Biochemist: A phenylalanine on a helix, beside an exposed strand, marks this site on a PqqD family protein from Bacillaceae.

The target's sequence is: MDKYIRNEQYDVTTNFDNEWIILNTDRFTVTKINDIGGFCWTLLKQPQSVHTLTQAIKQEYVEVNESIEKDIHHFLSELLTLNLINYAS

The starting binder, a nanobody, is: QVQLVESGGGLVRTGGSLRLSCAASGSIVTILRSKWYRQAPGLQREWIATILYGFFDSYASSVEGRFTGSRENEETVYLYLNNLEPEDTAVYYCEVFISETEESYWGQGTQVTVSS

Modelled complex:
């Protein structure tokens, strides 16, 4: 079971609505994470798996679609591509 | 069978705006993610944006603040191009991931030309 952790080397700005703005100066990208993504980003300060994120979302949100685990998998895969998270060992 | 139709390109002066459209056709389709690329004549294709609807959007720093992606509905996505410069002249491509097929599809590109 793969675990992931956010990459802390980049400048991060947050606003009042759990919205994160991340500047990746190595890749020259600006990423804005919000809504459920922002909730996950907060948890990724510690190692997380697709399973632990999915369970945390189900506990925090009243209504969660049945594809949420697949959506989280896509979310993490894209964040890896953007070098915003790393595998945790 | 899923097909993508790109539109919204054209000729615009420096400082102008365009709205690029990428629409999926076929049976029931849901676009979960769009990626946008551009290719100027004689150059390699350049990634410019990724939008994962409901989670995040990410942009190359060269277009951040000027370009914004959105989803009109499950079958149509837009890329808004504002404050265009001659250096933005390129063919723009969309790549979308469709939930029902679990595959990605490419549009054929739309030309954007920015004149001084």
């Amino acid at each position: 079971m793969d675990k992931y952790i956010r990459n802390e080397q980049y400048d991060v700005t947050t606003n009042f609505d759990n919205e994160w703005i991340i500047l990746n100066t190595d890749r020259f990208t600006v990423t804005k994470i919000n809504d459920i993504g922002g909730f996950c980003w907060t948890l990724l300060k510690q190692p997380q798996s697709v399973h632990t994120l999915t369970q945390a979302i189900k506990q925090e949100y009243v209504e969660v679609n049945e594809s949420i685990e697949k959506d989280i998998h896509h979310f993490l895969s894209e964040l890896l591509t953007l070098n915003l998270i790393n595998y945790a060992s | 069978q899923v097909q993508l139709v790109e539109s919204g390109g054209g000729l615009v002066r420096t400082g102008g705006s365009l709205r690029l459209s990428c629409a999926a056709s076929g049976s029931i389709v849901t676009i979960l993610r769009s990626k946008w690329y551009r290719q100027a004549p004689g150059l390699q294709r350049e990634w410019i944006a990724t939008i994962l609807y409901g989670f995040f959007d990410s942009y190359a720093s060269s277009v951040e603040g000027r370009f914004t992606g959105s989803r009109e509905n499950e079958e149509t996505v837009y890329l808004y191009l504002n404050n265009l410069e001659p250096e933005d002249t390129a063919v723009y491509y969309c790549e979308v991931f469709i939930s029902e097929t679990e595959e990605s599809y490419w549009g054929q590109g739309t030309q954007v030309t920015v004149s001084s």

How do they meet?

Structural biologist: Every structure and outcome here is predicted rather than measured. Numbering runs sequentially along each chain, without an antibody scheme. The binder's CDR2 pairs backbone to backbone with that strand and sets Leu52, Phe55 and Phe56 against the target's Phe75. Arg33 and Lys35 in CDR1 form salt bridges with target Glu78, as Glu102 in CDR3 does with target Lys70.

Biochemist: What comes of glutamine in place of both Asp57 and Tyr59 in CDR2?

Structural biologist: Predicted binding is about the same, so the starting design remains the current lead. These positions keep their backbone hydrogen bonds to target Lys32 and Val30, which need no particular side chain.

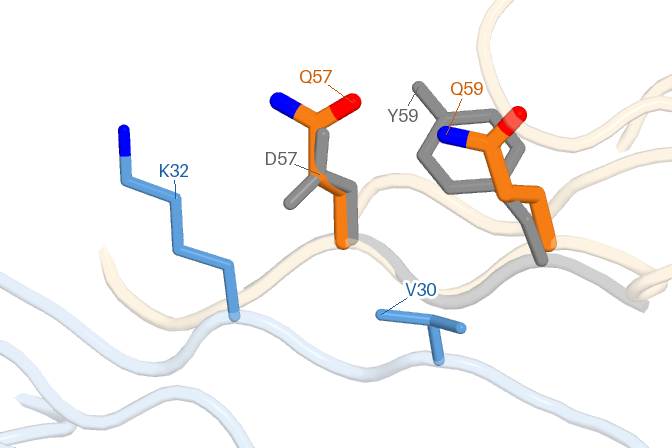
Glutamine in place of binder Asp57 and Tyr59, with old side chains gray, new ones orange and target Val30 and Lys32 blue. Each close-up shows one of several predicted models, with close polar atoms joined by dashes; only those that persist from model to model count as bonds in the text.

Biochemist: And histidine in place of the binder's Phe56?

Structural biologist: That is predicted to bind far worse. Phenylalanine fills a largely hydrophobic patch of target Thr31, Ile33, Phe75, Glu78, Leu79 and Leu82. The variant cannot be placed reliably, perhaps because a polar ring suits that patch poorly.

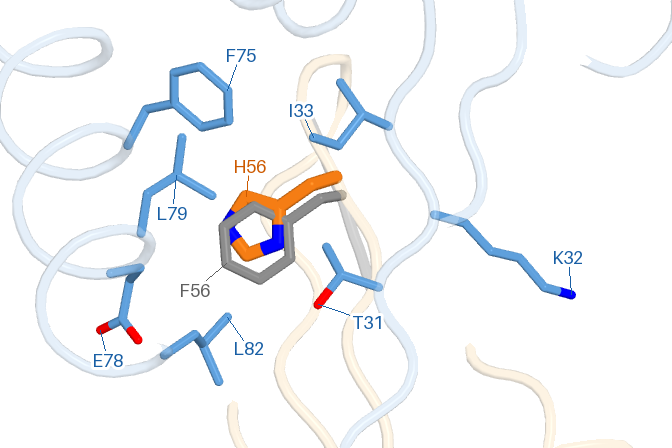
Histidine in place of binder Phe56, with target Ile33, Phe75 and Leu79.

Biochemist: What about glutamine in place of Phe55 and arginine in place of Ser58, both in CDR2?

Structural biologist: Predicted binding is far weaker, with no dependable arrangement. Phe55 lies against target Ile36, Gly37, Asp71, Ile72 and Phe75, while the binder's Ser58 hydrogen-bonds to target Thr31. Lost packing, added bulk or both could be responsible.

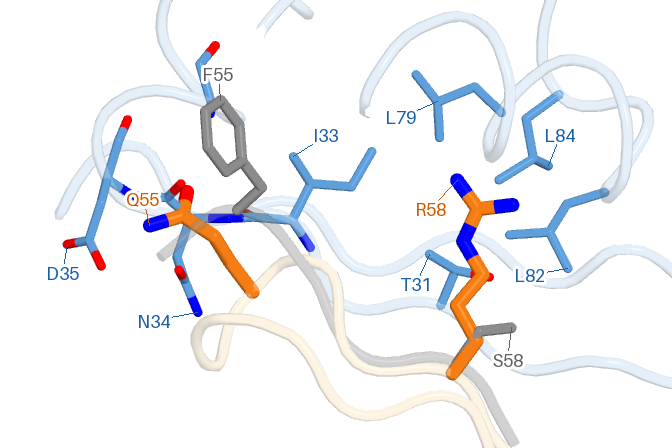
Glutamine and arginine in place of binder Phe55 and Ser58, overlaid on the earlier pose, with target Thr31, Asn34 and Leu82.

Biochemist: Suppose CDR2 has aspartate in place of Thr50 and leucine in place of Phe55?

Structural biologist: It is predicted to bind worse, and its placement is uncertain. Thr50 grazes target Glu78, so aspartate might be repelled, and leucine offers less surface than the ring. This step cannot separate those effects.

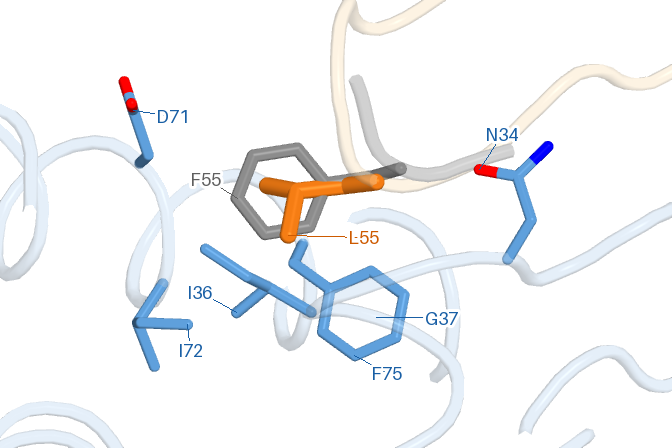
Leucine in place of binder Phe55, with target Ile36, Ile72 and Phe75.

Biochemist: How does alanine in place of the binder's Ser58 fare?

Structural biologist: It is predicted to bind better and becomes the current lead. Alanine gives up the hydrogen bond to target Thr31 but still nestles against it and Leu82, suggesting that a small nonpolar group fits. Framework Glu64 also gains a salt bridge to target Lys32.

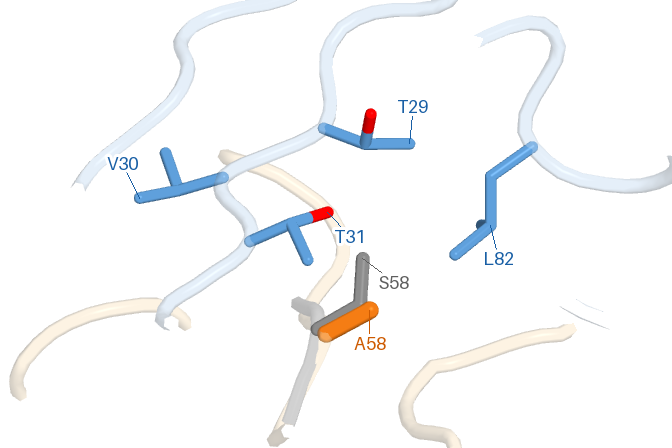
Alanine in place of binder Ser58, with target Thr31 and Leu82.

Biochemist: And glutamate in place of the binder's Asp57?

Structural biologist: Predicted binding hardly changes, so aspartate stays. Glutamate keeps the backbone bond to target Lys32 and adds packing against it, but binder Glu64 loses its salt bridge there, possibly cancelling any gain.

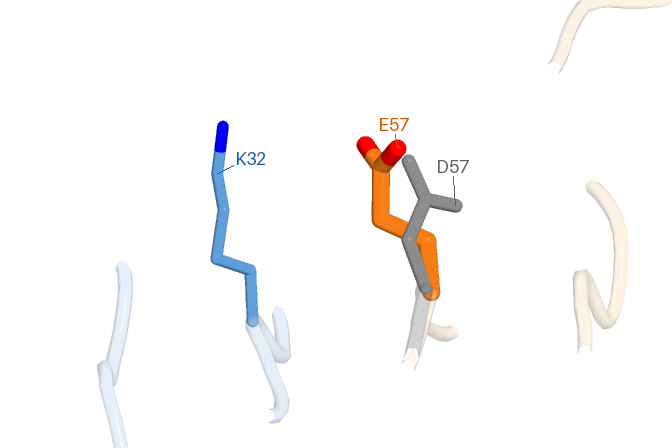
Glutamate in place of binder Asp57, with target Lys32.

Biochemist: Over in CDR1, what does phenylalanine in place of Leu32 do?

Structural biologist: Predicted binding is stronger, and the replacement joins the current lead. Leucine only brushes target Asp71, whereas the ring rests against Asp71 and His74, probably covering the helix more fully.

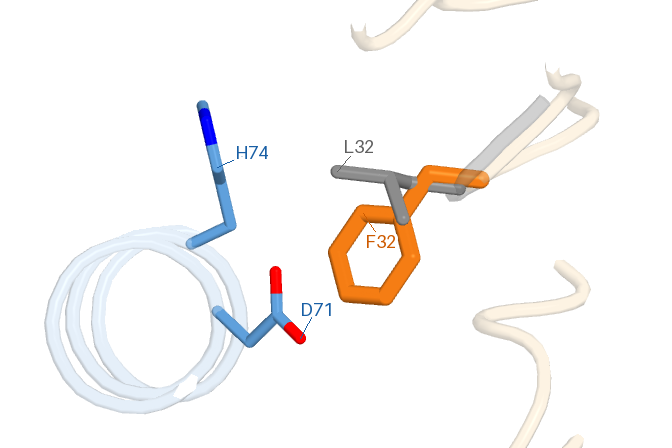
Phenylalanine in place of binder Leu32, with target Asp71 and His74.

Biochemist: What about tyrosine in place of the binder's Ala58?

Structural biologist: That is predicted to bind far worse. Tyrosine reaches target Thr29 as well as Thr31 and Leu82, and binder Leu52 now meets target Glu78. But framework Ser61 loses its packing and side-chain hydrogen bond with target Phe28, suggesting that the bulky ring disturbs the fit along the strand.

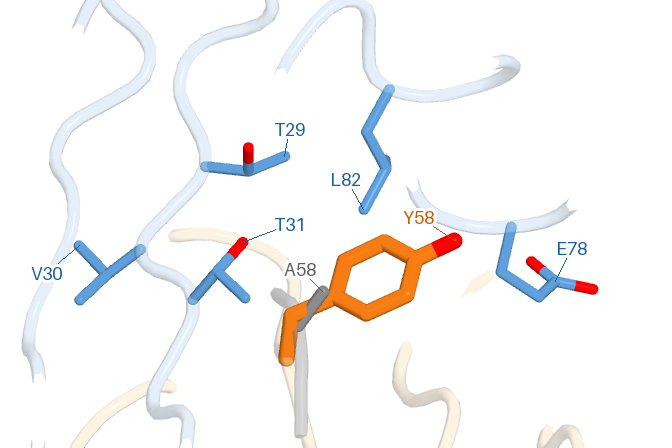
Tyrosine in place of binder Ala58, with target Thr29, Thr31 and Leu82.

Biochemist: And glutamine in place of the binder's Tyr59, now by itself?

Structural biologist: Predicted binding is weaker. The backbone bond to target Val30 persists, so the contacts do not explain it. The same replacement made little difference when paired with Gln57 in the starting design, so context may matter.

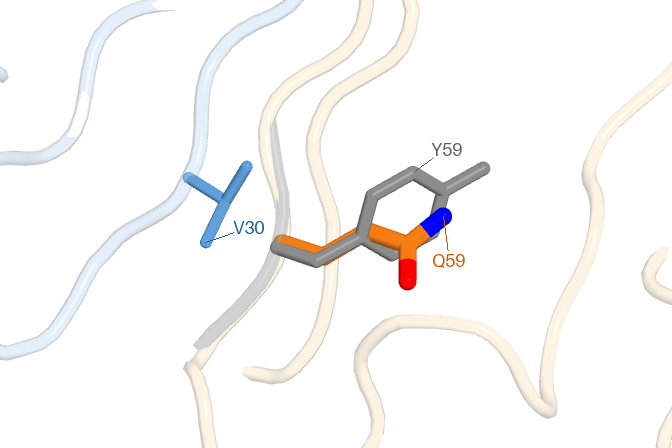
Glutamine in place of binder Tyr59, with target Val30.

Biochemist: What happens with arginine in place of the binder's Ala58?

Structural biologist: It is predicted to bind worse. Arginine still touches target Thr31 and Leu82, but target Glu78 loses its salt bridge with binder Lys35 while gaining contact with binder Leu52. Accommodating the long side chain may shift the interface.

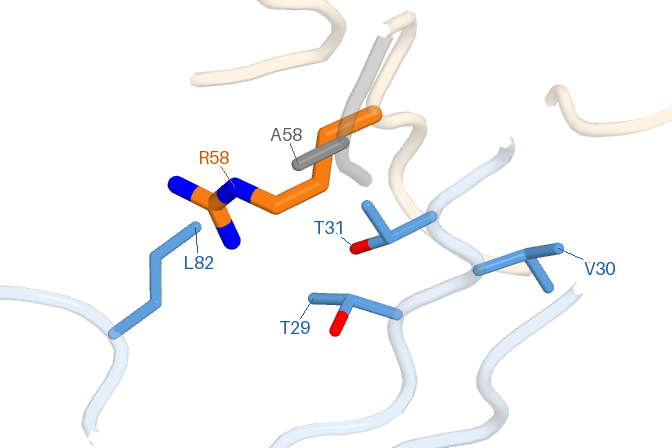
Arginine in place of binder Ala58, with target Thr31 and Leu82.

Biochemist: Suppose the binder has glutamine in place of Phe32 and valine in place of Phe56?

Structural biologist: Predicted binding is weaker, and the current lead stands. Glutamine scarcely reaches target Asp71 and loses His74, while valine retains only Phe75 from the target's hydrophobic patch. Either loss of packing could contribute.

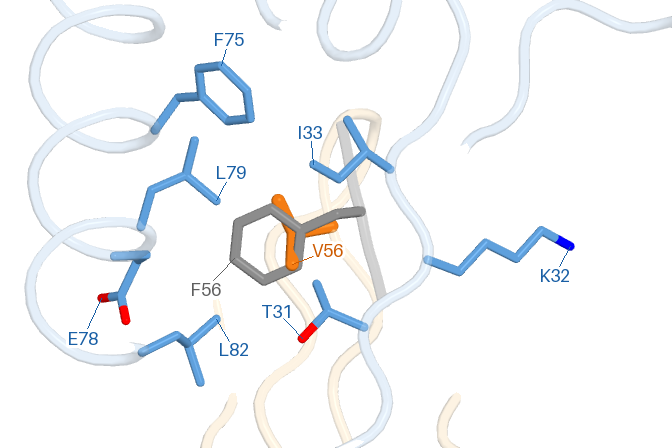
Valine in place of binder Phe56, with target Ile33, Phe75 and Leu82.

Biochemist: What about tryptophan in place of Phe55 and leucine in place of Phe56, in CDR2?

Structural biologist: This pair is predicted to bind better, giving a new current lead. Tryptophan keeps the old contacts, including the backbone bond to target Asn34, and extends to target Ile68. Leucine still covers target Thr31, Phe75, Leu79 and Leu82. The larger ring's reach may help, but neither replacement is tested alone.

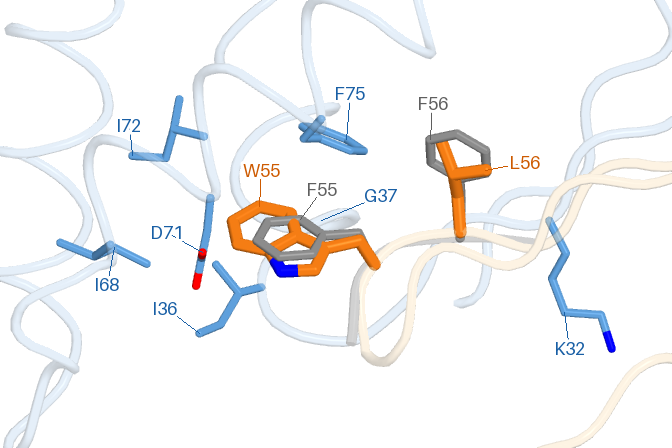
Tryptophan and leucine in place of binder Phe55 and Phe56, with target Ile36, Ile68 and Phe75.

Biochemist: And aspartate in place of the binder's Leu56?

Structural biologist: Predicted binding is far weaker, and no trustworthy pose emerges. Burying a charge where leucine meets target Phe75, Leu79 and Leu82 is probably costly, since it must shed its water.

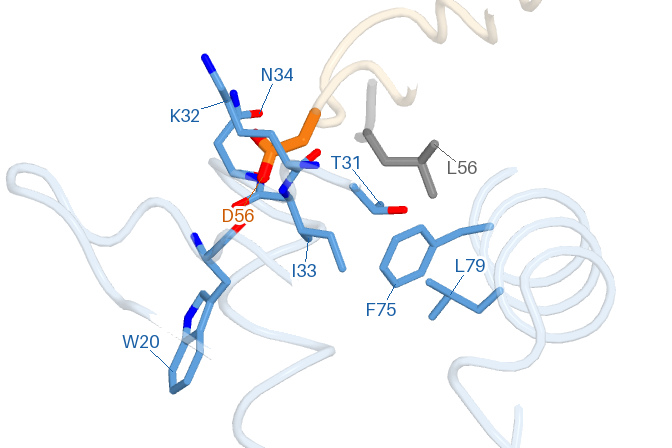
Aspartate in place of binder Leu56, overlaid on the earlier pose, with target Ile33, Phe75 and Leu79.

Biochemist: How does phenylalanine in place of the binder's Tyr59 do?

Structural biologist: It is predicted to bind about equally well, so tyrosine stays. The backbone bond to target Val30 remains, and the hydroxyl appears dispensable.

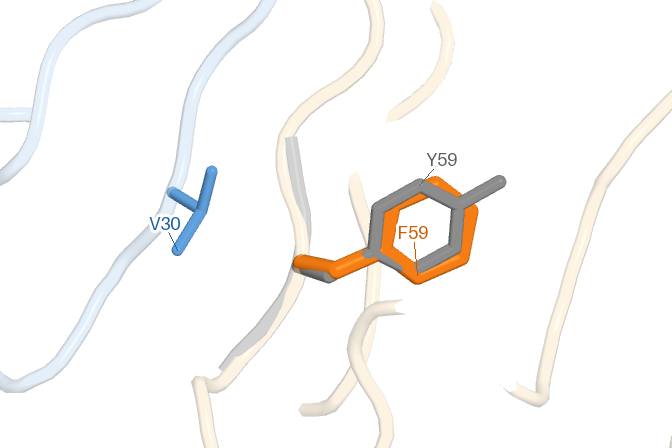
Phenylalanine in place of binder Tyr59, with target Val30.

Biochemist: What if the binder takes glutamine in place of Phe32 and serine in place of Asp57?

Structural biologist: Predicted binding is stronger, and both enter the current lead. Glutamine gives up the ring's contact with target Asp71 but this time touches His74 and hydrogen-bonds to it. Serine preserves the backbone bond to target Lys32. Meanwhile the backbone of binder Gly54 gains a hydrogen bond to target Asn34, and binder Trp55 trades packing against target Ile72 for Asn34. The loop seems to settle differently, though neither replacement can take sole credit.

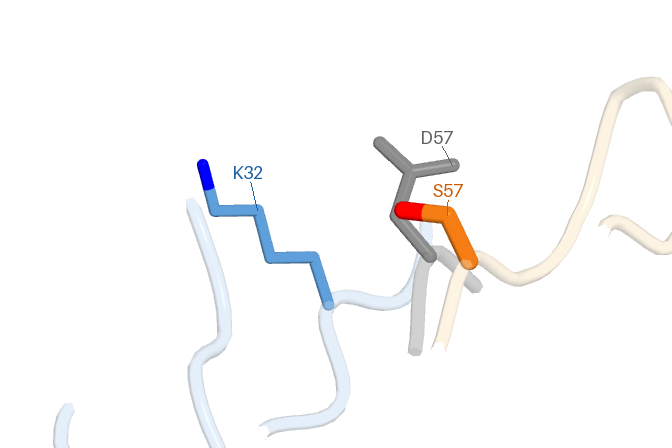
Serine in place of binder Asp57, with target Lys32.

Biochemist: And a binder with tyrosine in place of Arg33 and isoleucine in place of Leu56?

Structural biologist: It is predicted to bind worse, so neither is kept. Tyrosine only skims target His74 and Glu78, forfeiting arginine's salt bridge. Leucine in the current lead touches target Thr31, Ile33, Phe75 and Leu82, whereas isoleucine keeps just Phe75. Binder Glu102 also loses its bridge to target Lys70. Any of these losses might matter.

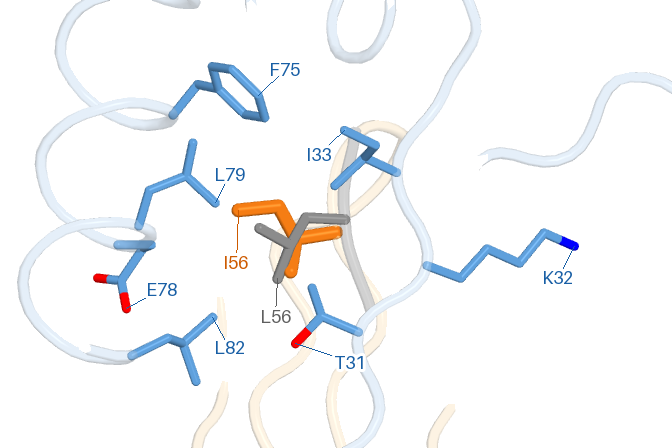
Isoleucine in place of binder Leu56, with target Thr31, Ile33, Phe75 and Leu82.

Biochemist: Which design comes out best overall?

Structural biologist: The one carrying Gln32, Trp55, Leu56, Ser57 and Ala58. It is predicted to bind far better than the start, with a confidently modelled interface.

Its sequence is: QVQLVESGGGLVRTGGSLRLSCAASGSIVTIQRSKWYRQAPGLQREWIATILYGWLSAYASSVEGRFTGSRENEETVYLYLNNLEPEDTAVYYCEVFISETEESYWGQGTQVTVSS

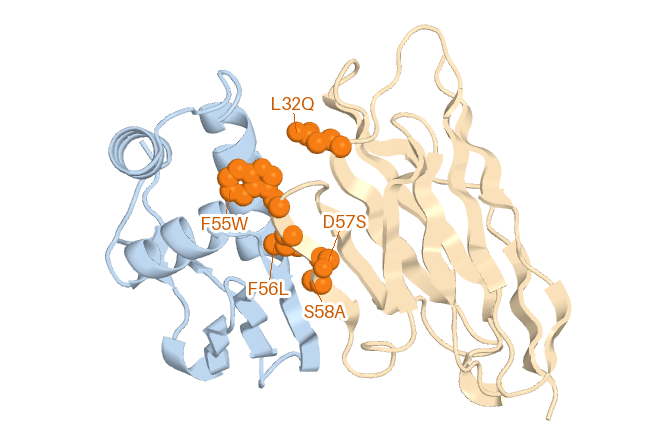
The whole final complex, target pale blue and binder pale orange, with side chains that differ from the start as orange spheres.

Biochemist: So what does this target want from a binder?

Structural biologist: The predictions favor a hydrophobic CDR2 around target Phe75, with a large aromatic at binder position 55, leucine or phenylalanine at 56, and a small alanine at 58. Binder positions 57 and 59 hold the strand through their backbones. Position 57 accepts several polar side chains, while an aromatic looks safer at 59.

Along the helix, they favor keeping binder Arg33 and Lys35 beside target Glu78, and Glu102 beside target Lys70. Binder position 32 does well when it engages target His74, through phenylalanine or, in some settings, glutamine.

They disfavor bulk at binder position 58 and polar or charged side chains at 56. Valine or isoleucine at 56 and nonaromatic residues at 55 also look best avoided, though that evidence comes only from paired replacements.